# Antibody recognition of an XRE-family DNA-binding regulator

The target is a DNA-binding transcriptional regulator (XRE-family HTH domain) from Sediminibacillus.

Target sequence: MITVAYQSRDVYFLKTFGSRLRQYRLHQRMTQEELAELAGFSRSYYTEIETGKRNISLLNIRRLAEALDIPVKDLFDFPFE

Starting antibody Fv, heavy chain (HC) and light chain (LC), each numbered sequentially: VH: EVQLVESGGGLVQPGGSLRLSCAASEFNDEVNVTSWVRQAPGKGLEWVSVIYGDSSTFYADSVKGRFTISRDSSKNTLYLQMNSLRAEDTAVYYCARYNVTRYKEYWGQGTLVTVSS VL: DIQMTQPPSPLFASVGDRVTITCRASQSVGSRAAWYQQKPGKAPKLLIYKADNLDSGVPSRFSGSGSETEFTLTISSLQPDDFATYYCQQYHHFETTFGQGTKVEIK

In silico complex, binder last:
């Protein structure tokens, strides 16, 4: 949906990031529990990231990229809309 | 047990179109990765396209802009719409599904697409 | 795209031989490599995932090893049912790629 308010843009961004993260996880054939463990998160914390319910720190983004063994920039390879 | 059945293959002229179907006996988009993989006669395997539970899609460079993957979850069916077909698209097309929680991969029997004058 | 390279085909072997097939990735794929077996007229069958995990129902004479850029499929004692073509695959990046295949033929 493209209806934009300030808070709606933030929710859209977090959901889009979570979707890209989910795509990498599924592509690499991992469950949420497996990726959470590799990144050092609880499964519930990870699930909130994947569903766009949690804004996370830059260092936690880096931990996710390391767990996926991809460059950090690849987690942001999506349009910001 | 999950069963995948491809259909829609056949003979078509260059520039033509075909739509392939892959019917599944069970369907759960949240934990499955569903793909089309093709194999030209006497050649190796080539990934074609993938669709995820959130409907996002990715394509091999060789088919981008010509092929569209989609699904109808109500019918447990995956589709591959193939347009602007070329001779090099001649192959057996397999659908494949990987279930992340079961660590299981399922393949159909394949359907032959022949692109020839 | 990450290229996956296998040794020249065919590979000739006899029943009872130890068979080793290598696969090299053009860049690191971590442990996200798989091995498939395919017999003529059949769909591919998954043997190994995550470099060294044996898929359920696959005979224990099959094993996988490696990480990053180099992966190996080993058949400890070749059986008549094992004459087939073997493909490696990376699934690290969205555009997955297969090696060109290595056909194991009877000597």
């Amino acid at each position: 949906m493209i209806t934009v308010a300030y808070q709606s843009r933030d929710v859209y961004f977090l959901k889009t990031f979570g979707s890209r993260l989910r795509q990498y996880r599924l592509h690499q054939r991992m469950t949420q529990e497996e990726l959470a463990e590799l990144a050092g998160f609880s499964r519930s914390y990870y699930t909130e990231i994947e569903t766009g319910k949690r804004n996370i720190s830059l260092l936690n983004i880096r931990r996710l990229a390391e767990a996926l063994d991809i460059p950090v920039k690849d987690l942001f390879d999506f349009p910001f809309e | 047990e999950v069963q995948l059945v491809e259909s829609g293959g056949g003979l078509v002229q260059p520039g033509g179109s075909l739509r392939l179907s892959c019917a599944a006996s069970e369907f759960n988009d949240e934990v499955n990765v569903t793909s089309w993989v093709r194999q030209a006669p006497g050649k190796g395997l080539e990934w074609v396209s993938v669709i995820y539970g959130d409907s996002s899609t990715f394509y091999a460079d060789s088919v981008k802009g010509r092929f569209t993957i989609s699904r109808d979850s109500s019918k447990n069916t995956l589709y591959l719409q193939m347009n602007s077909l070329r001779a090099e698209d001649t192959a057996v097309y397999y659908c494949a599904r990987y279930n992340v929680t079961r660590y299981k991969e399922y393949w159909g029997q394949g359907t032959l697409v022949t692109v020839s004058s | 795209d990450i290229q996956m390279t296998q040794p020249p085909s065919p590979l000739f072997a006899s029943v009872g031989d130890r068979v080793t097939i290598t696969c090299r990735a053009s860049q690191s794929v971590g442990s996200r490599a798989a091995w498939y077996q395919q017999k003529p007229g059949k769909a591919p069958k998954l043997l190994i995932y995550k470099a060294d995990n044996l898929d359920s129902g696959v005979p224990s004479r099959f094993s996988g090893s490696g990480s990053e850029t180099e992966f190996t499929l080993t058949i400890s004692s070749l059986q008549p049912d094992d004459f087939a073509t073997y493909y490696c695959q990376q699934y690290h990046h969205f555009e997955t790629t297969f090696g060109q295949g290595t056909k194991v033929e009877i000597k």

Every structure, contact and binding effect described here was computed, not measured.

## Trial 1: HC E30D

The mutation E30D shortened an acidic side chain in CDR-H1 of the HC. It ranked about level with the starting design, the first reference, and was not carried forward. HC Glu30 had only grazed the target's Arg22 and Leu26, and Asp30 did the same. The charge was unchanged and the contact was slight either way, which probably explains why so little happened.

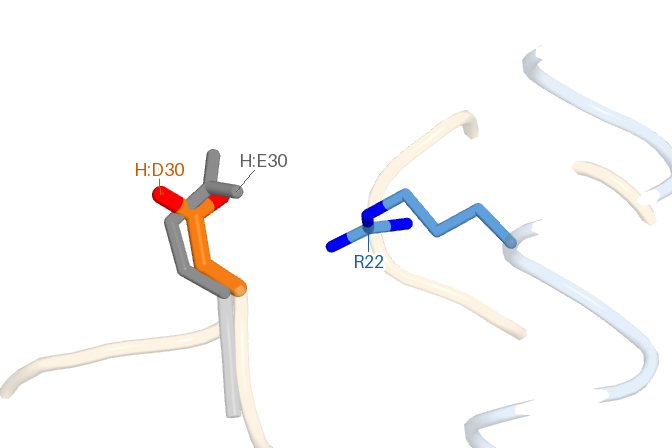
HC E30D near the target's Arg22, with the old side chain in gray, the new one in orange and the target residue in blue. These views use one predicted model apiece and draw its polar contacts as dashes; the text goes by what most predictions agree on, which may be fewer bonds.

## Trial 2: HC F58N, LC F94L, LC T96S

One mutation fell in CDR-H2 (HC F58N) and two in CDR-L3 (LC F94L and T96S). Together they gave a predicted gain, and all three entered the reference. The contacts do not explain it, since most of the direct changes were losses. HC Phe58 had lightly touched the target's Arg20 and Gln23, whereas Asn58 touched nothing steadily. LC Leu94 kept the packing of Phe94 on Tyr24 and His27 but gave up Arg20 and Gln23, and LC Ser96 only brushed His27, where Thr96 had packed. Elsewhere, LC Arg32 gained a hydrogen bond to the backbone of Gln28. The share of each mutation is unknown.

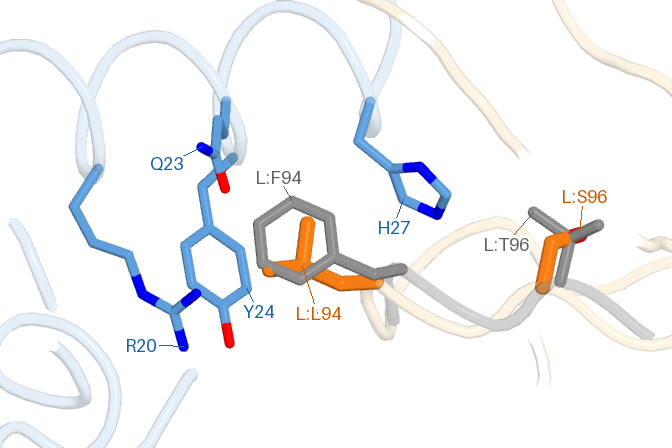
LC F94L and T96S beside the target's Arg20, Gln23, Tyr24 and His27.

## Trial 3: HC V33D, HC V100I, LC Y91Q

These mutations changed CDR-H1, CDR-H3 and CDR-L3. No predicted change of note followed, and the reference stayed as it was. HC Val33 had packed on the target's Leu26; Asp33 instead formed a salt bridge with Arg29. HC Ile100 kept Val100's packing on Arg29, Met30 and Thr31 but lost Leu26. LC Gln91 retained the backbone hydrogen bond to His27, without the packing of Tyr91 on His27, Gln28 and Arg29. The new charge pair may have offset the lost packing, though the set cannot show this.

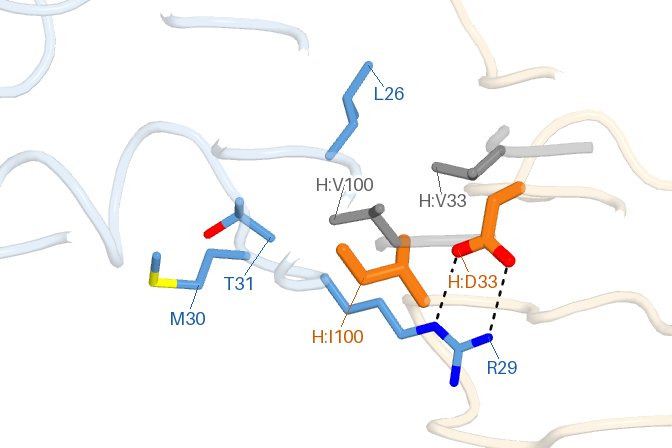
HC V33D and V100I near the target's Leu26, Arg29, Met30 and Thr31.

## Trial 4: LC G30R

Here a glycine in CDR-L1 became a long, positively charged arginine. The variant was a poorer predicted binder and was set aside. LC Gly30 had just reached the target's Asp69, while Arg30 packed on it. Nearby, LC Arg32 exchanged its hydrogen bond to the backbone of Gln28 for one to the backbone of Leu68. A bulky side chain may simply have suited this spot badly, even next to an opposite charge.

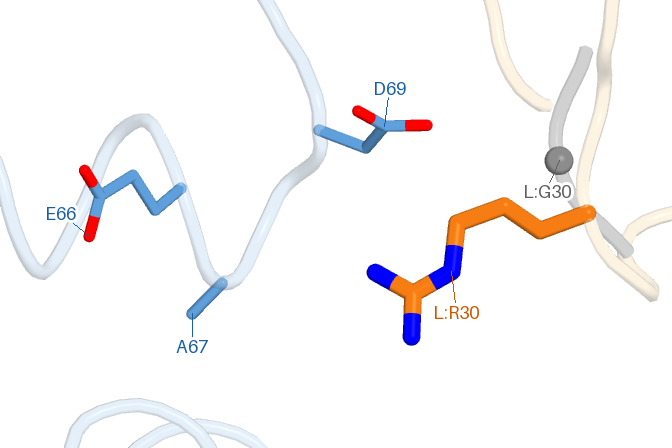
LC G30R facing the target's Glu66, Ala67 and Asp69.

## Trial 5: HC Y98T, HC T101K, LC H92Y

Two mutations in CDR-H3 were joined by one in CDR-L3. The combination was predicted to diminish binding, so the reference was kept. HC Thr98 still packed on the target's Arg29, as Tyr98 had, and HC Lys101 stayed only marginally near Thr31. LC Tyr92 held its side-chain hydrogen bond to the backbone of Asp69 and added packing on Ile70, but the backbone hydrogen bond from position 92 to Gln28 disappeared. LC Arg32 also lost its bond to the backbone of Gln28. Weaker hydrogen bonding at Gln28 may have contributed, but no single mutation can be blamed.

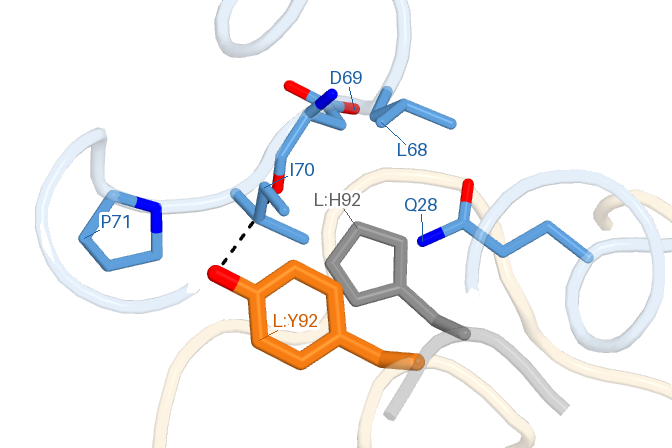
LC H92Y among the target's Gln28, Leu68, Asp69, Ile70 and Pro71.

## Trial 6: HC Y98F

This mutation removed only the hydroxyl of HC Tyr98, in CDR-H3. Predicted binding was about the same, and the mutation was not adopted. Both Tyr98 and Phe98 packed on the target's Arg29. LC Tyr36 lost a hydrogen bond to that same arginine, without visible cost. The hydroxyl of Tyr98 had made no hydrogen bond to the target, so it was probably dispensable.

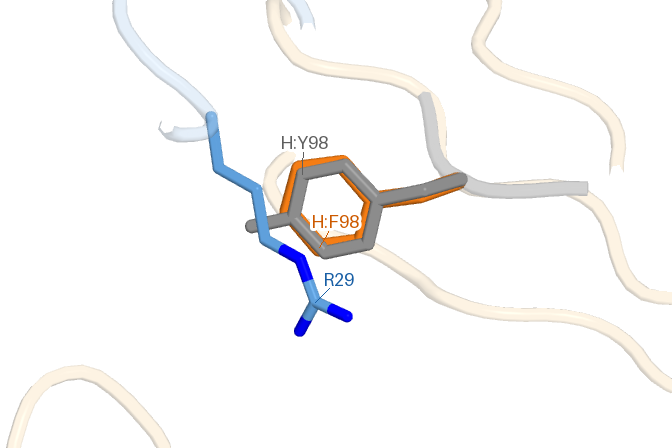
HC Y98F against the target's Arg29.

## Trial 7: LC G30R, LC R32K, LC Y91H

Two CDR-L1 mutations, G30R and R32K, were combined with Y91H in CDR-L3. The set ranked worse than the reference and was dropped. LC Arg30 now formed a salt bridge with the target's Asp69. LC Lys32 still packed on Gln28 but lost Arg32's packing on Met30 and its hydrogen bond to the backbone of Gln28. LC His91 kept the backbone hydrogen bond to His27 and added one from its side chain to the backbone of His27, while giving up packing on Gln28. G30R had also ranked worse alone, so it probably contributed; the effects of the other two remain open.

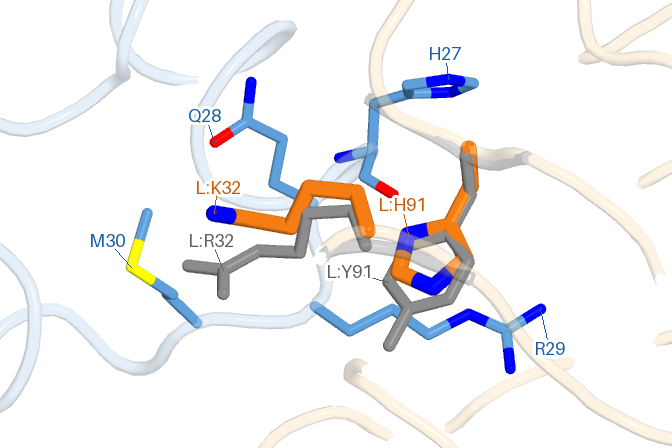
LC R32K and Y91H near the target's His27, Gln28, Arg29 and Met30.

## Trial 8: HC S56L

In CDR-H2, a small polar serine was replaced by leucine. This single mutation was predicted to boost binding, and it joined the reference. HC Ser56 had packed on and hydrogen-bonded to the target's Gln23. Leu56 gave up that hydrogen bond and packed on both Ser19 and Gln23. HC Asp54 lost a hydrogen bond to Ser19, while HC Tyr52 gained a backbone hydrogen bond to Arg22. The larger nonpolar side chain probably covered more of the target's surface, outweighing the lost polar contact.

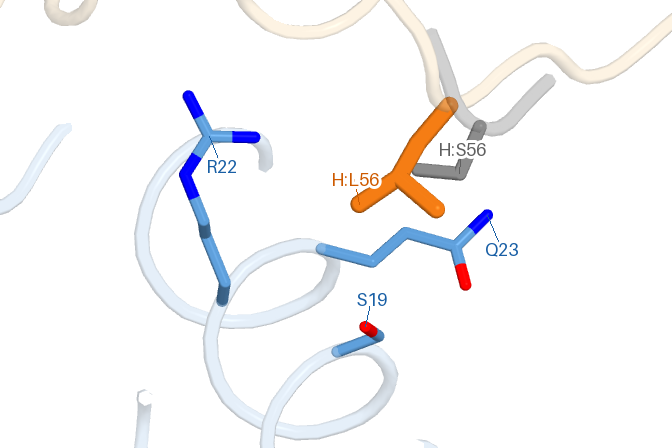
HC S56L beside the target's Ser19, Arg22 and Gln23.

## Trial 9: HC V100N

A nonpolar valine in CDR-H3 became a polar asparagine. The result was a predicted tie, and the reference did not change. HC Val100 had packed on the target's Leu26, Arg29, Met30 and Thr31. Asn100 kept the first two and formed a side-chain hydrogen bond to the backbone of Met30. That bond may have made up for the reduced packing.

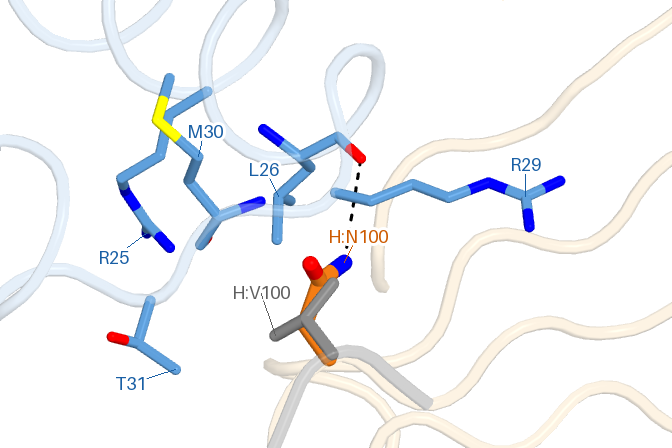
HC V100N near the target's Arg25, Leu26, Arg29, Met30 and Thr31.

## Trial 10: HC G53D, HC D54N, HC S55G

Three neighboring residues in CDR-H2 changed together. The new loop was a better predicted binder, and all three mutations were carried forward. HC Gly53 had only skimmed the target's Arg22 and Leu26; Asp53 formed a salt bridge with Arg22. HC Asp54 had held no steady contact, whereas Asn54 packed on Arg22 and hydrogen-bonded through its side chain to the backbone of Ser19. Position 55 made no steady contact before or after. Opposite charges at position 53 and Arg22 offer a plausible reason, although the three mutations were not separated.

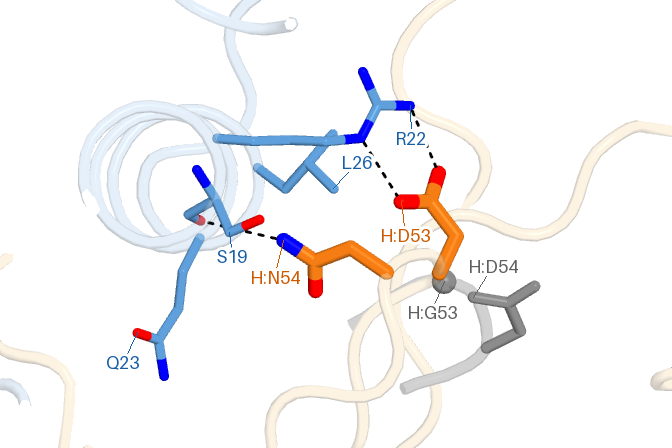
HC G53D and D54N near the target's Ser19, Arg22, Gln23 and Leu26, with the old binder laid onto the new pose.

## Trial 11: HC Y103E

This CDR-H3 mutation swapped an aromatic residue for an acidic one. It was expected neither to help nor to hurt, and the reference stood. HC Tyr103 had packed on and hydrogen-bonded to the target's Glu34. Glu103 lost both contacts and placed a like charge close by. The contacts alone would suggest a penalty, and they do not explain why none was predicted.

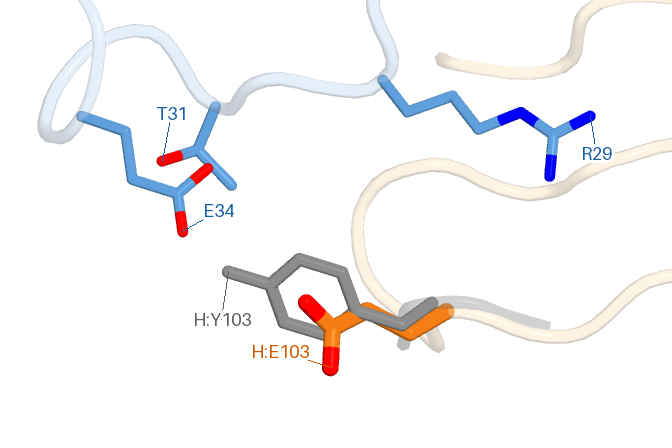
HC Y103E near the target's Arg29, Thr31 and Glu34.

## Trial 12: HC N32T, HC D53Q, HC N54D

One CDR-H1 and two CDR-H2 residues were altered. A large predicted loss followed, and none of the mutations was kept. HC Thr32 lost the packing of Asn32 on the target's Leu26. HC Gln53 had no salt bridge with Arg22 and only grazed Leu26. HC Asp54 still packed on Arg22 but lost Asn54's hydrogen bond to the backbone of Ser19. Replacing the charged Asp53 with a neutral side chain may account for part of the drop.

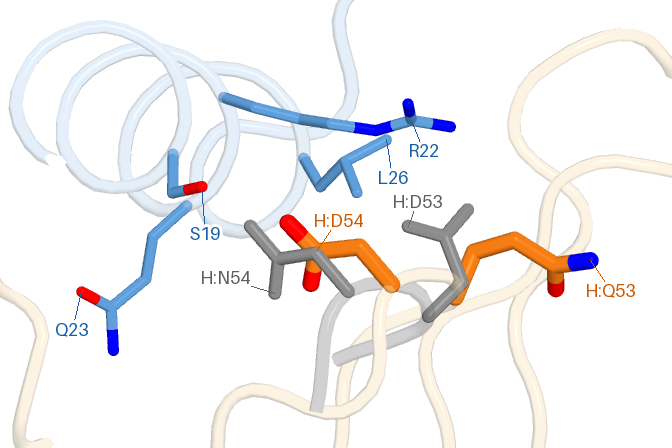
HC D53Q and N54D near the target's Ser19, Arg22, Gln23 and Leu26.

## Trial 13: HC N54D, LC G30F, LC Y49L

The mutations lay in CDR-H2, CDR-L1 and the LC framework. Together they were expected to hurt binding, and the reference was retained. HC Asp54 made only faint contact with the target's Ser19 and Arg22, without Asn54's hydrogen bond. LC Phe30 packed on Asp69, and LC Leu49 packed on Arg29, which Tyr49 had hardly reached. An aromatic ring against the charged Asp69 was perhaps a poor match, but the three effects cannot be told apart.

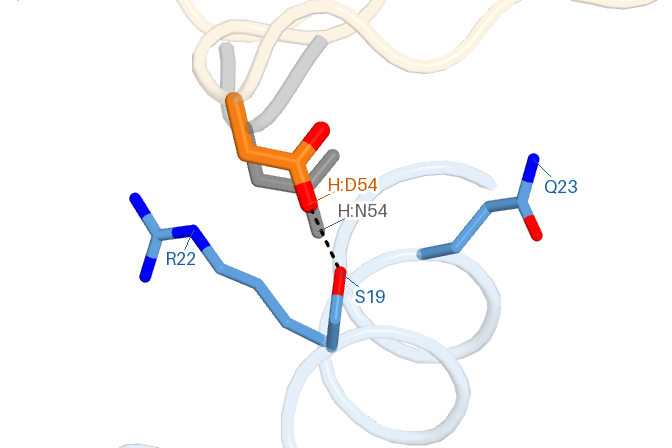
HC N54D near the target's Ser19, Arg22 and Gln23.

## Trial 14: HC D53L, HC Y103F, LC L94G

This trial changed CDR-H2, CDR-H3 and CDR-L3 at once. Predicted binding fell sharply, and the reference was left alone. In it, HC Asp53 paired with the target's Arg22, HC Tyr103 packed on and hydrogen-bonded to Glu34, and LC Leu94 packed on Gln23, Tyr24 and His27. The model could not place the mutated residues reliably, so their new contacts cannot be read. Loss of the acidic charge at position 53 is one possible cause.

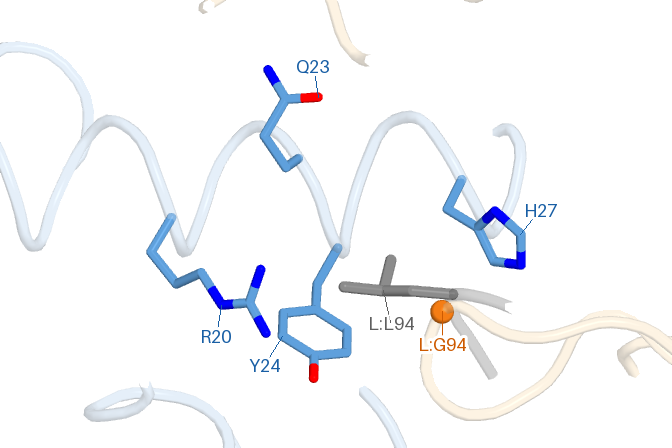
LC L94G near the target's Arg20, Gln23, Tyr24 and His27.

## Trial 15: HC D53I, LC R32S, LC L94I

CDR-H2, CDR-L1 and CDR-L3 each received one mutation. The outcome was far worse than the reference, and nothing was adopted. LC Ile94 preserved Leu94's packing on the target's Gln23, Tyr24 and His27. HC Ile53, however, had no salt bridge with Arg22, and LC Ser32 only brushed Gln28, where Arg32 had packed and hydrogen-bonded. The loss of two charged side chains seems a likelier source of trouble than the change at position 94.

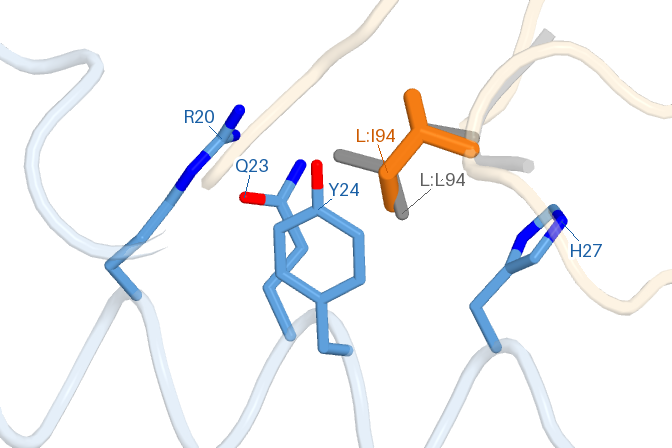
LC L94I near the target's Arg20, Gln23, Tyr24 and His27.

## Trial 16: HC Y52W, HC E105S, LC L94D

These mutations touched CDR-H2, CDR-H3 and CDR-L3. The design ranked far worse, and the reference was unchanged. HC Trp52 still packed on the target's Gln23 and His27 but lost Leu26 and the hydrogen bond to His27. HC Ser105 could not replace Glu105's salt bridge with Arg29, and LC Asp94 hardly met His27. The modelled pose also shifted, removing the contacts of HC Asn54. Losing the charge pair at Arg29 may have mattered, but the shift blurs any assignment.

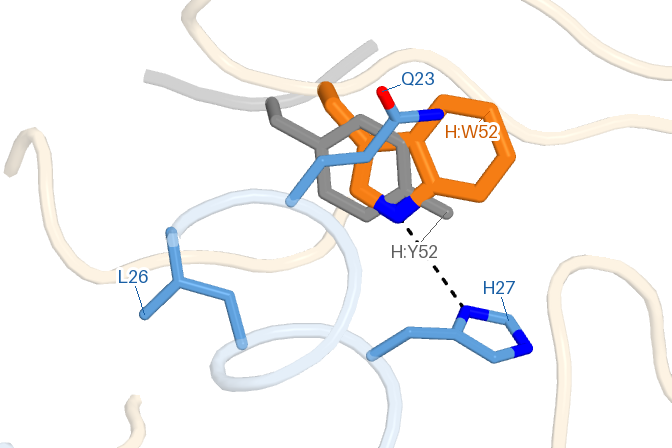
HC Y52W near the target's Gln23, Leu26 and His27.

## Trial 17: HC N54Y, HC L56W, LC Y91I

Two larger aromatic residues entered CDR-H2, and an aromatic residue left CDR-L3. A severe predicted loss resulted, and the reference held. HC Tyr54 packed on the target's Ser19 and Arg22 but lacked Asn54's hydrogen bond to the backbone of Ser19. HC Trp56 packed on Ser19, Arg20 and Gln23. LC Ile91 kept its backbone hydrogen bond to His27 but not its packing there. Most contacts survived, so they do not explain the size of the drop; crowding in CDR-H2 is only a possibility.

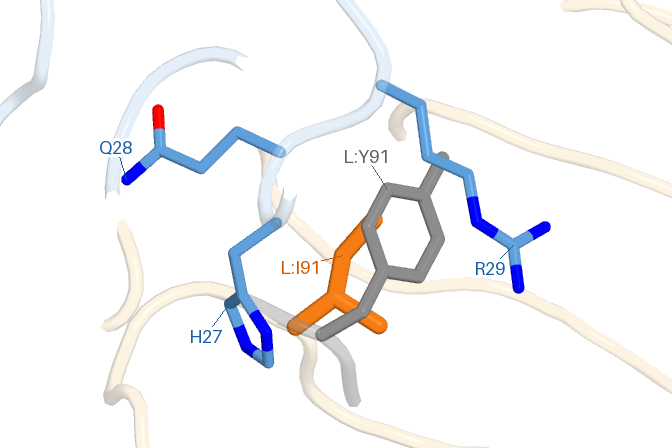
LC Y91I near the target's His27, Gln28 and Arg29.

## Trial 18: HC Y98R

This mutation put a positive charge in CDR-H3 opposite the target's Arg29. Predicted binding barely moved, and the reference was kept. HC Arg98 packed on Arg29 as Tyr98 had, despite the like charges. HC Val100 lost its packing on Thr31, and LC His92 lost a hydrogen bond to the backbone of Leu68. The contacts do not show why these changes cost nothing.

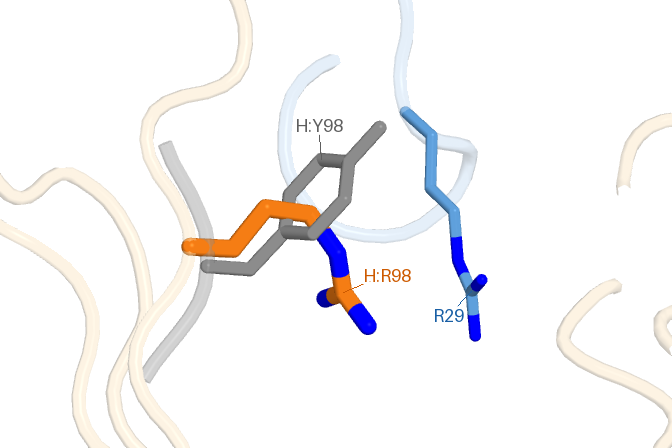
HC Y98R facing the target's Arg29.

## The best design

The best predicted binder was the reference established in trial 10, carrying the mutations from trials 2, 8 and 10. It ranked far better than the starting design, and its interface was modelled with confidence.

Final design: VH: EVQLVESGGGLVQPGGSLRLSCAASEFNDEVNVTSWVRQAPGKGLEWVSVIYDNGLTNYADSVKGRFTISRDSSKNTLYLQMNSLRAEDTAVYYCARYNVTRYKEYWGQGTLVTVSS VL: DIQMTQPPSPLFASVGDRVTITCRASQSVGSRAAWYQQKPGKAPKLLIYKADNLDSGVPSRFSGSGSETEFTLTISSLQPDDFATYYCQQYHHLESTFGQGTKVEIK

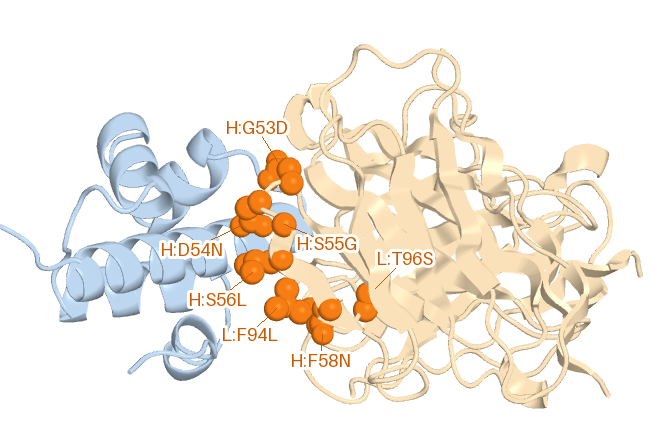
The whole final complex, with the target in pale blue, the binder in pale orange and the side chains that differ from the start as orange spheres.

## What this target wants from a binder

The predictions favor a CDR-H2 that meets the target's Ser19, Arg22 and Gln23. The clearest lesson is leucine at HC 56, which helped on its own. An acidic residue at HC 53, opposite Arg22, is also favored: Asp53 arrived in a winning set, and Gln, Leu and Ile there all appeared in sets that ranked far worse. Asn54 is supported less firmly, because its replacements were never tested alone.

On the LC, the predictions favor keeping glycine at position 30, since arginine hurt alone and both arginine and phenylalanine appeared in losing sets. Arg32, which contacts Gln28 and Met30, seems worth keeping, as does a nonpolar Leu94 against Gln23, Tyr24 and His27. Both inferences rest on combined mutations.

HC Tyr52 and Glu105 contact His27 and Arg29 respectively, but their replacements were tested only together. HC 98, 100 and 103 look more tolerant: single changes to Phe or Arg, Asn, and Glu, respectively, made little predicted difference. What the predictions advise against is bulk at LC 30 and, more tentatively, loss of the acidic charge at HC 53.